# Reshaping a minibinder for a PadR family regulator

The target is a PadR family transcriptional regulator.

Target sequence: MAGSARRLPGVAKKEAADEGVHGASTGDGDDLPALPATSWAVLGLLSFGEELSGYDLKKWSDWSLRFFYWSPSFSQIYSELKRLEKAGFASSRLVAQGTGTRDKRVYRITDEGMTAVRRWAREAPVDPPVLKHGPMLRLWLGHLLEPDQMREVLARHREFAEKMRRRAVADVEGSKDEAAWAYPTLTLKWAERYYASERDLADAMLSDIEELERGKGA

Starting minibinder: MTKEEKIETMSPNKLFMLALKHRRENGDGTMEELFAFIKEELSKKDTEQAKIFLSFDFEDFLELLEFIDQ

Backbone model:
Amino acid sequence: MAGSARRLPGVAKKEAADEGVHGASTGDGDDLPALPATSWAVLGLLSFGEELSGYDLKKWSDWSLRFFYWSPSFSQIYSELKRLEKAGFASSRLVAQGTGTRDKRVYRITDEGMTAVRRWAREAPVDPPVLKHGPMLRLWLGHLLEPDQMREVLARHREFAEKMRRRAVADVEGSKDEAAWAYPTLTLKWAERYYASERDLADAMLSDIEELERGKGA
Amino acid sequence: MTKEEKIETMSPNKLFMLALKHRRENGDGTMEELFAFIKEELSKKDTEQAKIFLSFDFEDFLELLEFIDQ
Repeated sequence: MAGSARRLPGVAKKEAADEGVHGASTGDGDDLPALPATSWAVLGLLSFGEELSGYDLKKWSDWSLRFFYWSPSFSQIYSELKRLEKAGFASSRLVAQGTGTRDKRVYRITDEGMTAVRRWAREAPVDPPVLKHGPMLRLWLGHLLEPDQMREVLARHREFAEKMRRRAVADVEGSKDEAAWAYPTLTLKWAERYYASERDLADAMLSDIEELERGKGA
Repeated sequence: MTKEEKIETMSPNKLFMLALKHRRENGDGTMEELFAFIKEELSKKDTEQAKIFLSFDFEDFLELLEFIDQ
């Protein structure tokens, strides 16, 4: 297979991702255990004070945290809950279901858990965001695609971004009058702005691709 | 406004909050009981989402739940 005339022999490897940023610094002092960032996220969901099943935590993560942070698997949720219970930060009980099926387990934050998550939120270093952007990776590897394929990648991304923007608008409208949700509502407002920007950047990159391809024909 | 457009205006997070409130106050129940609870709670509001939800019948509610679980 002959390579294209546009070899990129000088492309240096860009900065390797620094995988050590997440979760590593929550353990300062003897009183605070070293928990993964995902354990703190689950404890944070419980810190709103509701009793929640693993299913509830999965759905809430998918509907709220996914905008900016995390969409866990069920097995990951249950692994984190087991860790939190062992640490004494969450407790559980069985609740009878009305259908006569198996009882379900619900979890609640303990007083010790509340103290720990408050200390973590106030004292742990805040990791910088790490952007894992699939469309941008394909654009970076654009020499492997035909121009029409690359445009389709960005067009689909534009469509996705606009869908997410509309979802954030609906969620802001649904939650904005709930005092207990004041800070989650701010993250949804941020999400609307973020996905509007992703939509607009996709349009800008489509224009940049057209300019690049025009230069090739000149 | 089409049914699809009405469904797309609904907030999954708001519905989650109301489902948790229902469970806290009444325990687990049927989907019919949850639907009735949400209609009663939203009848106290003067928002566009509340007006849209109050126009739903139970079959519409089930369709909404199916949509947001995607």

Nothing here is measured in a lab: the structures are predictions, and each outcome is a computed judgment of the modelled interface.

## The front of helix 2 and its neighbors

The first candidate, S11K, scores below the starting design, which serves as the reference until something beats it. The binder's S11 sits in the loop just before helix 2, resting against the target's D171 and hydrogen bonding to it. Lysine might seem a natural partner for an aspartate, but the variant has no reliable placement on the target. A short hydroxyl side chain probably fits here in a way that a long, charged one cannot.

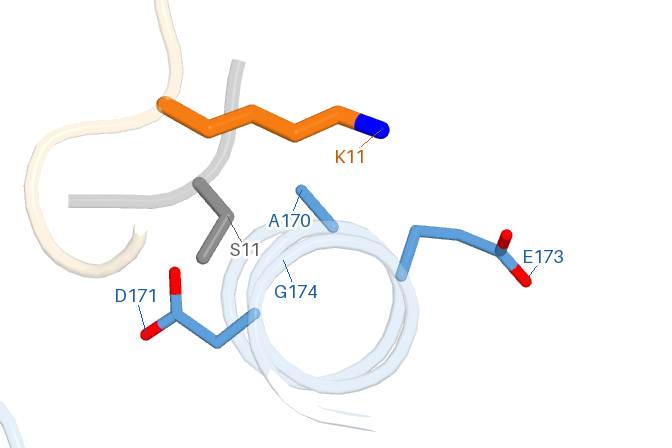
S11K beside target A170, D171, E173 and G174, with the old side chain gray, the new one orange and the target's residues blue. The close-ups each come from a single predicted structure, whose polar contacts are dashed; the text follows the consensus of the predictions, so the two can differ.

F16Q/L20A also scores below the reference. On helix 2, F16 lies against the target's D56, W60 and W63, while L20 meets the target's E50 and L52. With both swapped, the predicted complex becomes uncertain. Lost hydrophobic surface is a likely cause, though the two effects cannot be separated.

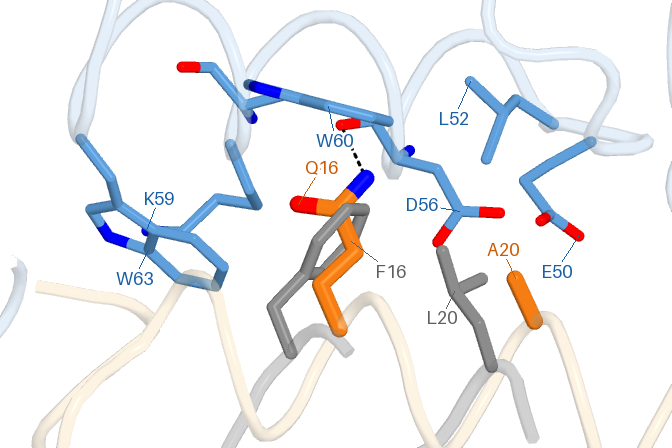
F16Q/L20A among target E50, L52, D56, W60 and W63.

N13K scores far below the reference. The binder's N13, early in helix 2, hydrogen bonds to the target's D171 through both side chain and backbone, and also to the backbone of the target's W63. The lysine variant finds no convincing position, which suggests that a positive charge cannot replace this compact polar network.

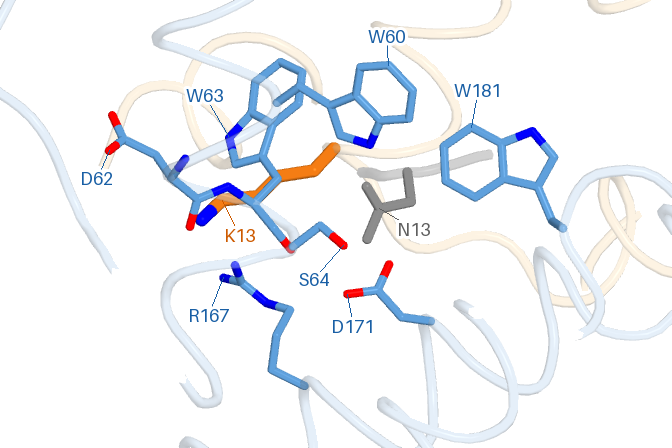
N13K laid onto the earlier design's pose, near target W63, S64, D171 and W181.

T9I/H22Y scores above the starting design and becomes the reference, so both swaps carry forward. Binder position 9, in helix 1, only grazes the target's A170 as either residue, and position 22, in helix 2, has no lasting target contact before or after. Elsewhere, N13 loses its hold on the target's W63. The contacts do not explain the gain.

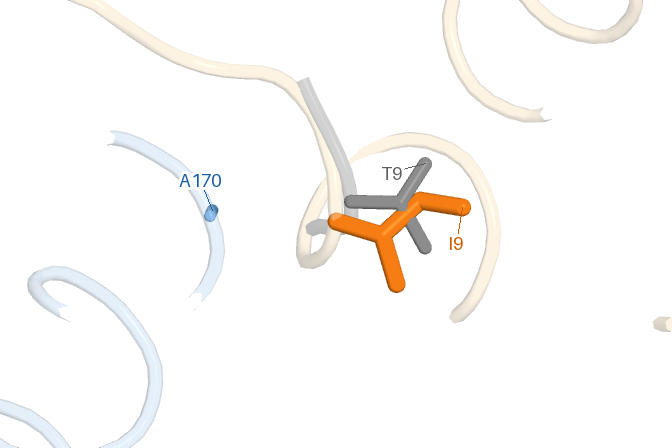
T9I next to target A170.

With N13T/I68F, the design scores about level with the reference, and neither swap is kept. Threonine preserves the hydrogen bonds from binder position 13 to the target's D171 and the contact with its W181, but gives up a bond to its S64. In helix 5, F68 engages the target's W63 as isoleucine does, through packing and a backbone hydrogen bond. Set beside N13K, this suggests that position 13 tolerates a small polar substitute.

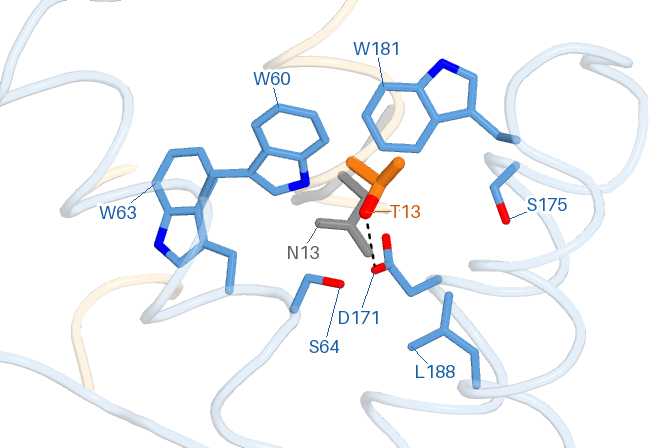
N13T surrounded by target W63, S64, D171 and W181.

## Around the target's A170 and E173

Q49R/I68L scores below the reference. From helix 4, the binder's Q49 hydrogen bonds to the backbone of the target's A170 and leans on its E173. Arginine touches both residues but loses the bond, while L68 retains the contacts with the target's W63. The missing bond is the more visible explanation, although leucine may contribute.

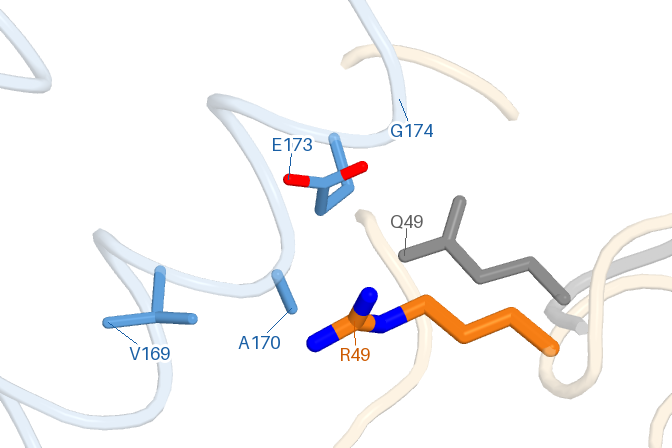
Q49R near target V169, A170, E173 and G174.

On its own, Q49V scores far below the reference. Valine is short and has no polar group for the backbone of the target's A170, and it scarcely reaches the target's E173. Both replacements at position 49 lose the same hydrogen bond, so glutamine's reach and amide tip appear to matter.

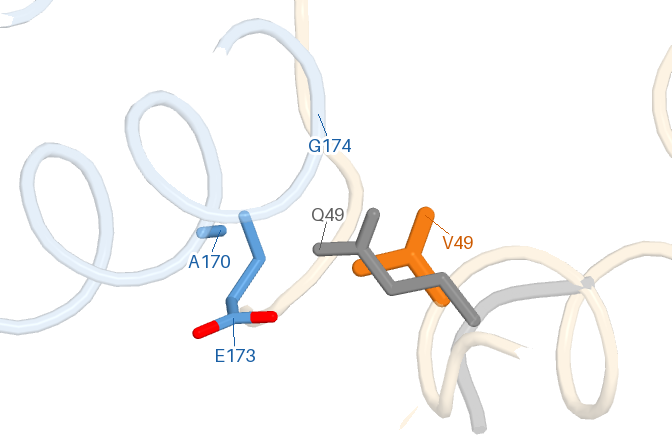
Q49V opposite target A170, E173 and G174.

The pair I9P/P12D scores far below the reference too, with no dependable binding arrangement predicted. The binder's I9 only brushes the target's A170, but P12, at the start of helix 2, sits against the target's W63. Aspartate is a poor substitute for a proline ring beside tryptophan, and a new proline could distort helix 1. Either might be responsible.

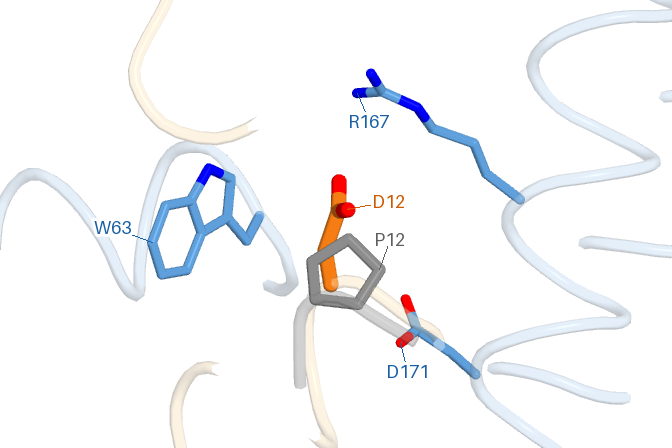
P12D laid onto the earlier design's pose, with target W63, R167 and D171.

## Along helix 2 to the target's acidic loop

P12S/R23M scores far below the reference. Late in helix 2, R23 forms a salt bridge with the target's D56 and a hydrogen bond to the backbone of its E51. Methionine makes neither and merely skims the target's K104. S12 stays against the target's W63 and adds hydrogen bonds to its R167 and D171, but the binder shifts, and S11 and N13 each lose a contact with D171. New bonds in one place need not make up for losses elsewhere.

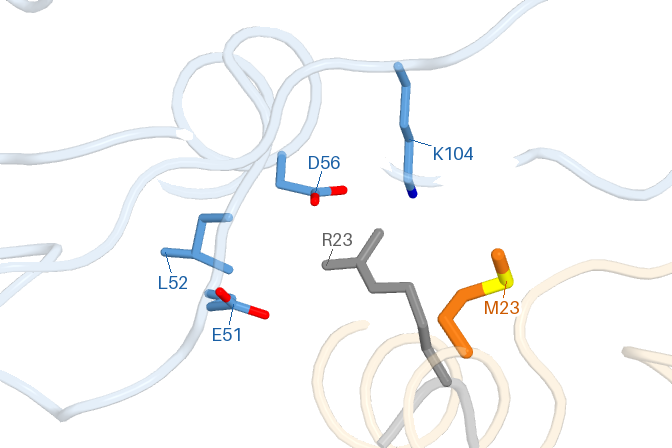
R23M facing target E51, L52, D56 and K104.

The candidate R24Q/D28S scores below the reference. The binder's R24, in helix 2, pairs with the target's E50, and D28, in the following loop, pairs with the target's K104. Both salt bridges disappear: glutamine hardly meets E50, and serine has no consistent partner. Polarity without charge seems insufficient for at least one of these positions.

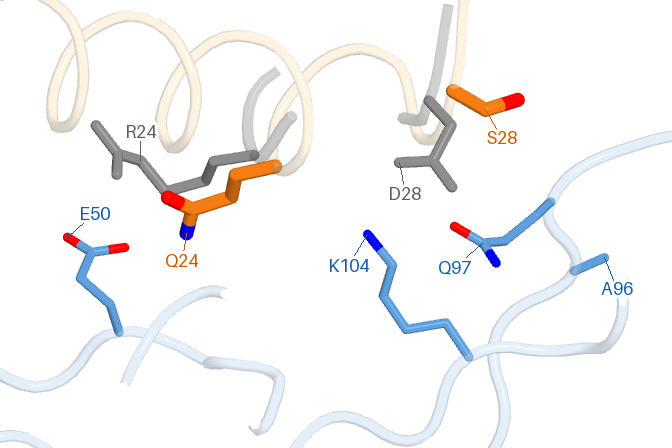
R24Q/D28S with target E50, A96, Q97 and K104.

L20E scores far below the reference, and its position on the target is unresolved. In the starting design, this helix 2 leucine rests on the target's E50 and L52. Glutamate would remove a hydrophobic contact and bring negative charge toward the target's E50, E51 and D56, so repulsion plausibly adds to the cost.

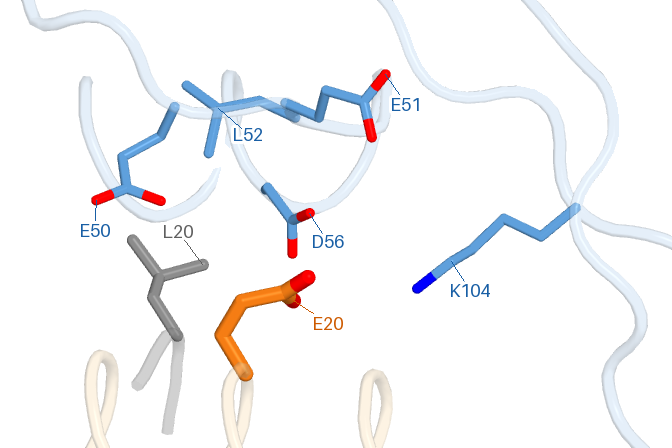
L20E near target E50, E51, L52 and D56.

M17Q/D69S scores below the reference. Midway along helix 2, M17 lies against the target's E178 and W181, whereas glutamine holds on to W181 alone. In helix 5, serine gives up D69's salt bridge to the target's K59. Either loss could explain the drop, which comes even though N13 regains its bond to the backbone of the target's W63.

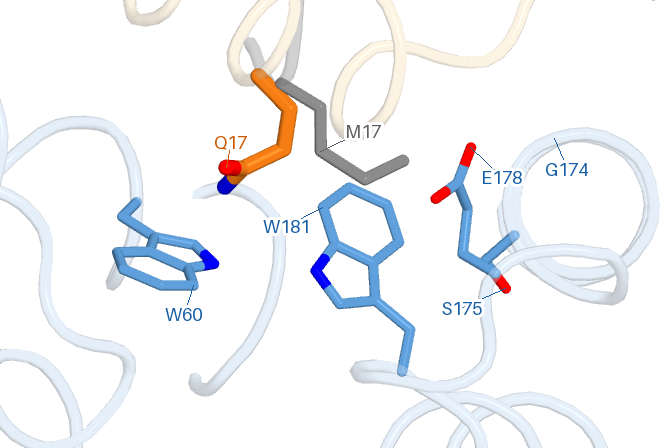
M17Q beside target W60, S175, E178 and W181.

## The target's tryptophans and the binder's outer positions

Together, E8L/F16Y score far below the reference. Binder position 8, in helix 1, has only glancing contact as either residue. Y16 gains a hydrogen bond to the backbone of the target's D56 and still meets its W60, but no longer lies against its W63. M17 also slips off the target's E178. The added hydroxyl may pull the ring out of place, though this pair does not isolate it.

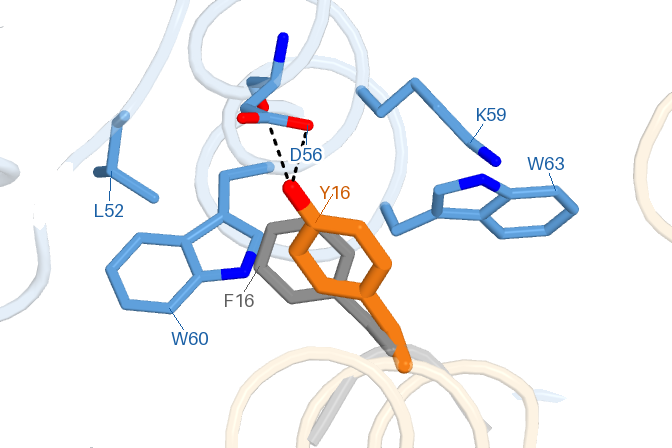
F16Y among target L52, D56, K59, W60 and W63.

L42Y/I68F scores above the reference and replaces it, adding both swaps to T9I/H22Y. Binder position 42, in helix 3, has no persistent target contact either way. F68 keeps the contacts with the target's W63 and adds a backbone hydrogen bond to its R167, while P12 gains contact with the target's D171. An aromatic ring may suit this tryptophan, but I68F brings no gain alongside N13T, so it cannot take the credit alone.

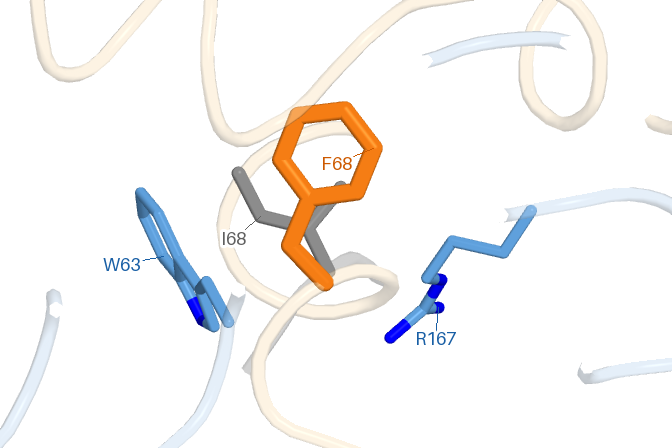
I68F next to target W63 and R167.

F16L/R24Y scores far below this new reference and yields no trustworthy complex. In the reference, F16 spans the target's D56, K59, W60 and W63, and R24 both touches and forms a salt bridge with the target's E50. Leucine lacks the broad, flat ring and tyrosine lacks the charge, so helix 2 probably loses support in both places.

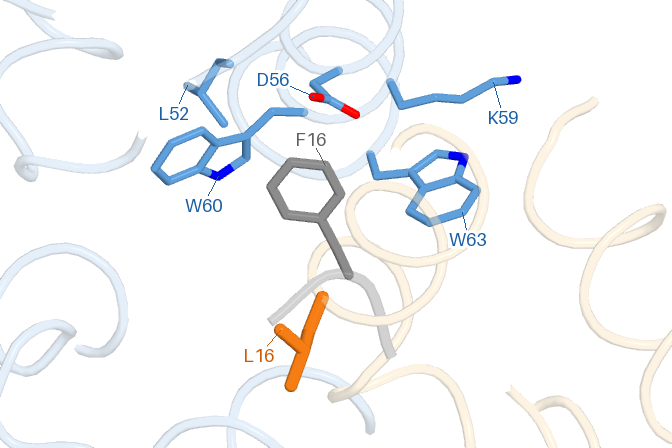
F16L laid onto the earlier design's pose, near target D56, K59, W60 and W63.

R24A/T30I likewise scores far below the reference, without a settled docking position. Alanine cannot form R24's salt bridge to the target's E50, while T30 sits in a binder loop with no regular target contact. Every candidate that removes R24 falls behind, which points to the arginine, but each also carries another swap.

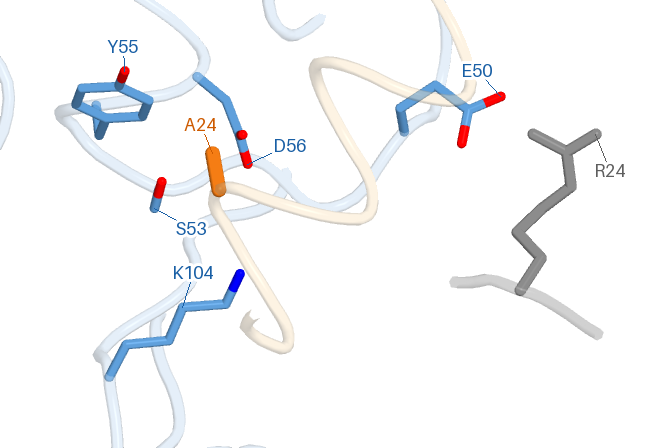
R24A laid onto the earlier design's pose, with target E50, S53, Y55, D56 and K104.

The single swap I7F scores above the reference and is carried forward. Neither side chain at this helix 1 position makes sustained contact with the target. L20 even loses its contact with the target's L52, and F68 its backbone bond to the target's W63. The contacts leave the gain unexplained, though altered packing within the binder is one possibility.

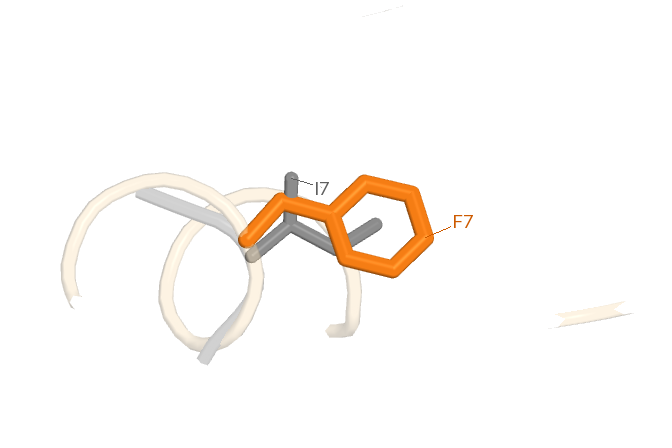
I7F, with no target residue close enough to be drawn.

S11K/K14H scores far below the updated reference, and the binder cannot be placed with confidence. Lysine again removes the serine hydroxyl that suits the target's D171. On helix 2, K14 lies over the target's G174 and forms a salt bridge with its E178, a role that the shorter, mostly neutral histidine is unlikely to fill.

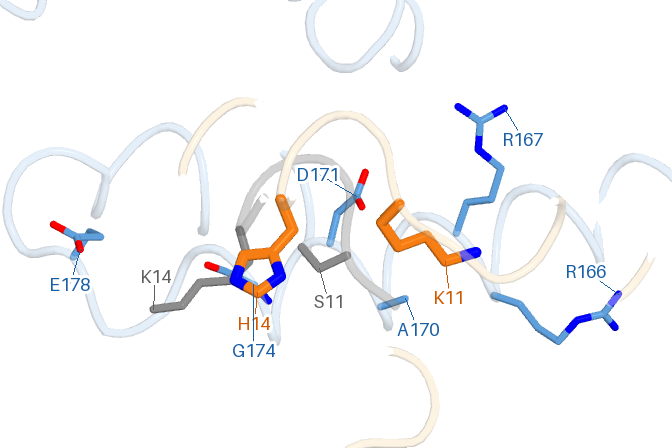
S11K/K14H alongside target R167, A170, D171, G174 and E178.

## The whole interface

The best design carries I7F/T9I/H22Y/L42Y/I68F and scores far above the start, with a confidently predicted interface. Of its swapped residues, only F68 is in steady contact with the target.

Final sequence: MTKEEKFEIMSPNKLFMLALKYRRENGDGTMEELFAFIKEEYSKKDTEQAKIFLSFDFEDFLELLEFFDQ

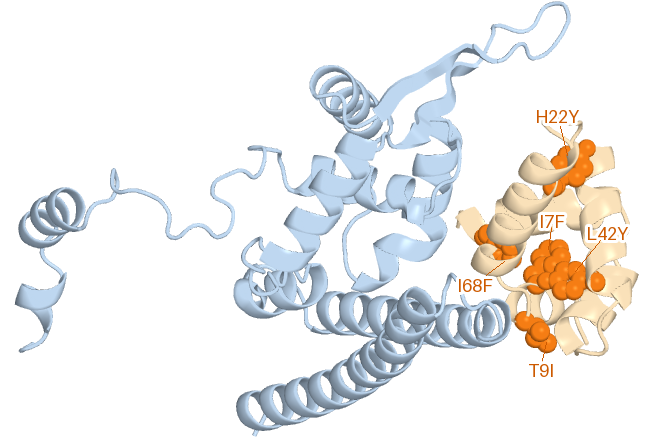
The final complex, with the target pale blue, the binder pale orange and the side chains that differ from the start as orange spheres.

The predictions favor a binder that keeps the contact face of helix 2 intact. Around the target's D171, that means small hydrogen-bonding residues: serine at binder position 11, and asparagine or perhaps threonine at 13. The middle calls for nonpolar side chains, with P12 and F16 against the target's W63, M17 against its W181 and L20 beside its E50. Matching charges surround this core, as the binder's K14, R23, R24, D28 and D69 meet the target's E178, D56, E50, K104 and K59, respectively, although the evidence for each comes from paired swaps. Beyond helix 2, glutamine at 49 is favored for reaching the backbone of the target's A170, and phenylalanine at 68 fits beside the target's W63.

The same predictions argue against lysine at binder positions 11 and 13, an acid at 20 and valine at 49. Less directly, they discourage replacing P12 or F16 and removing the salt bridges. The computed gains come from candidates that leave those residues alone and place larger or more hydrophobic side chains at the edge of the interface or away from it.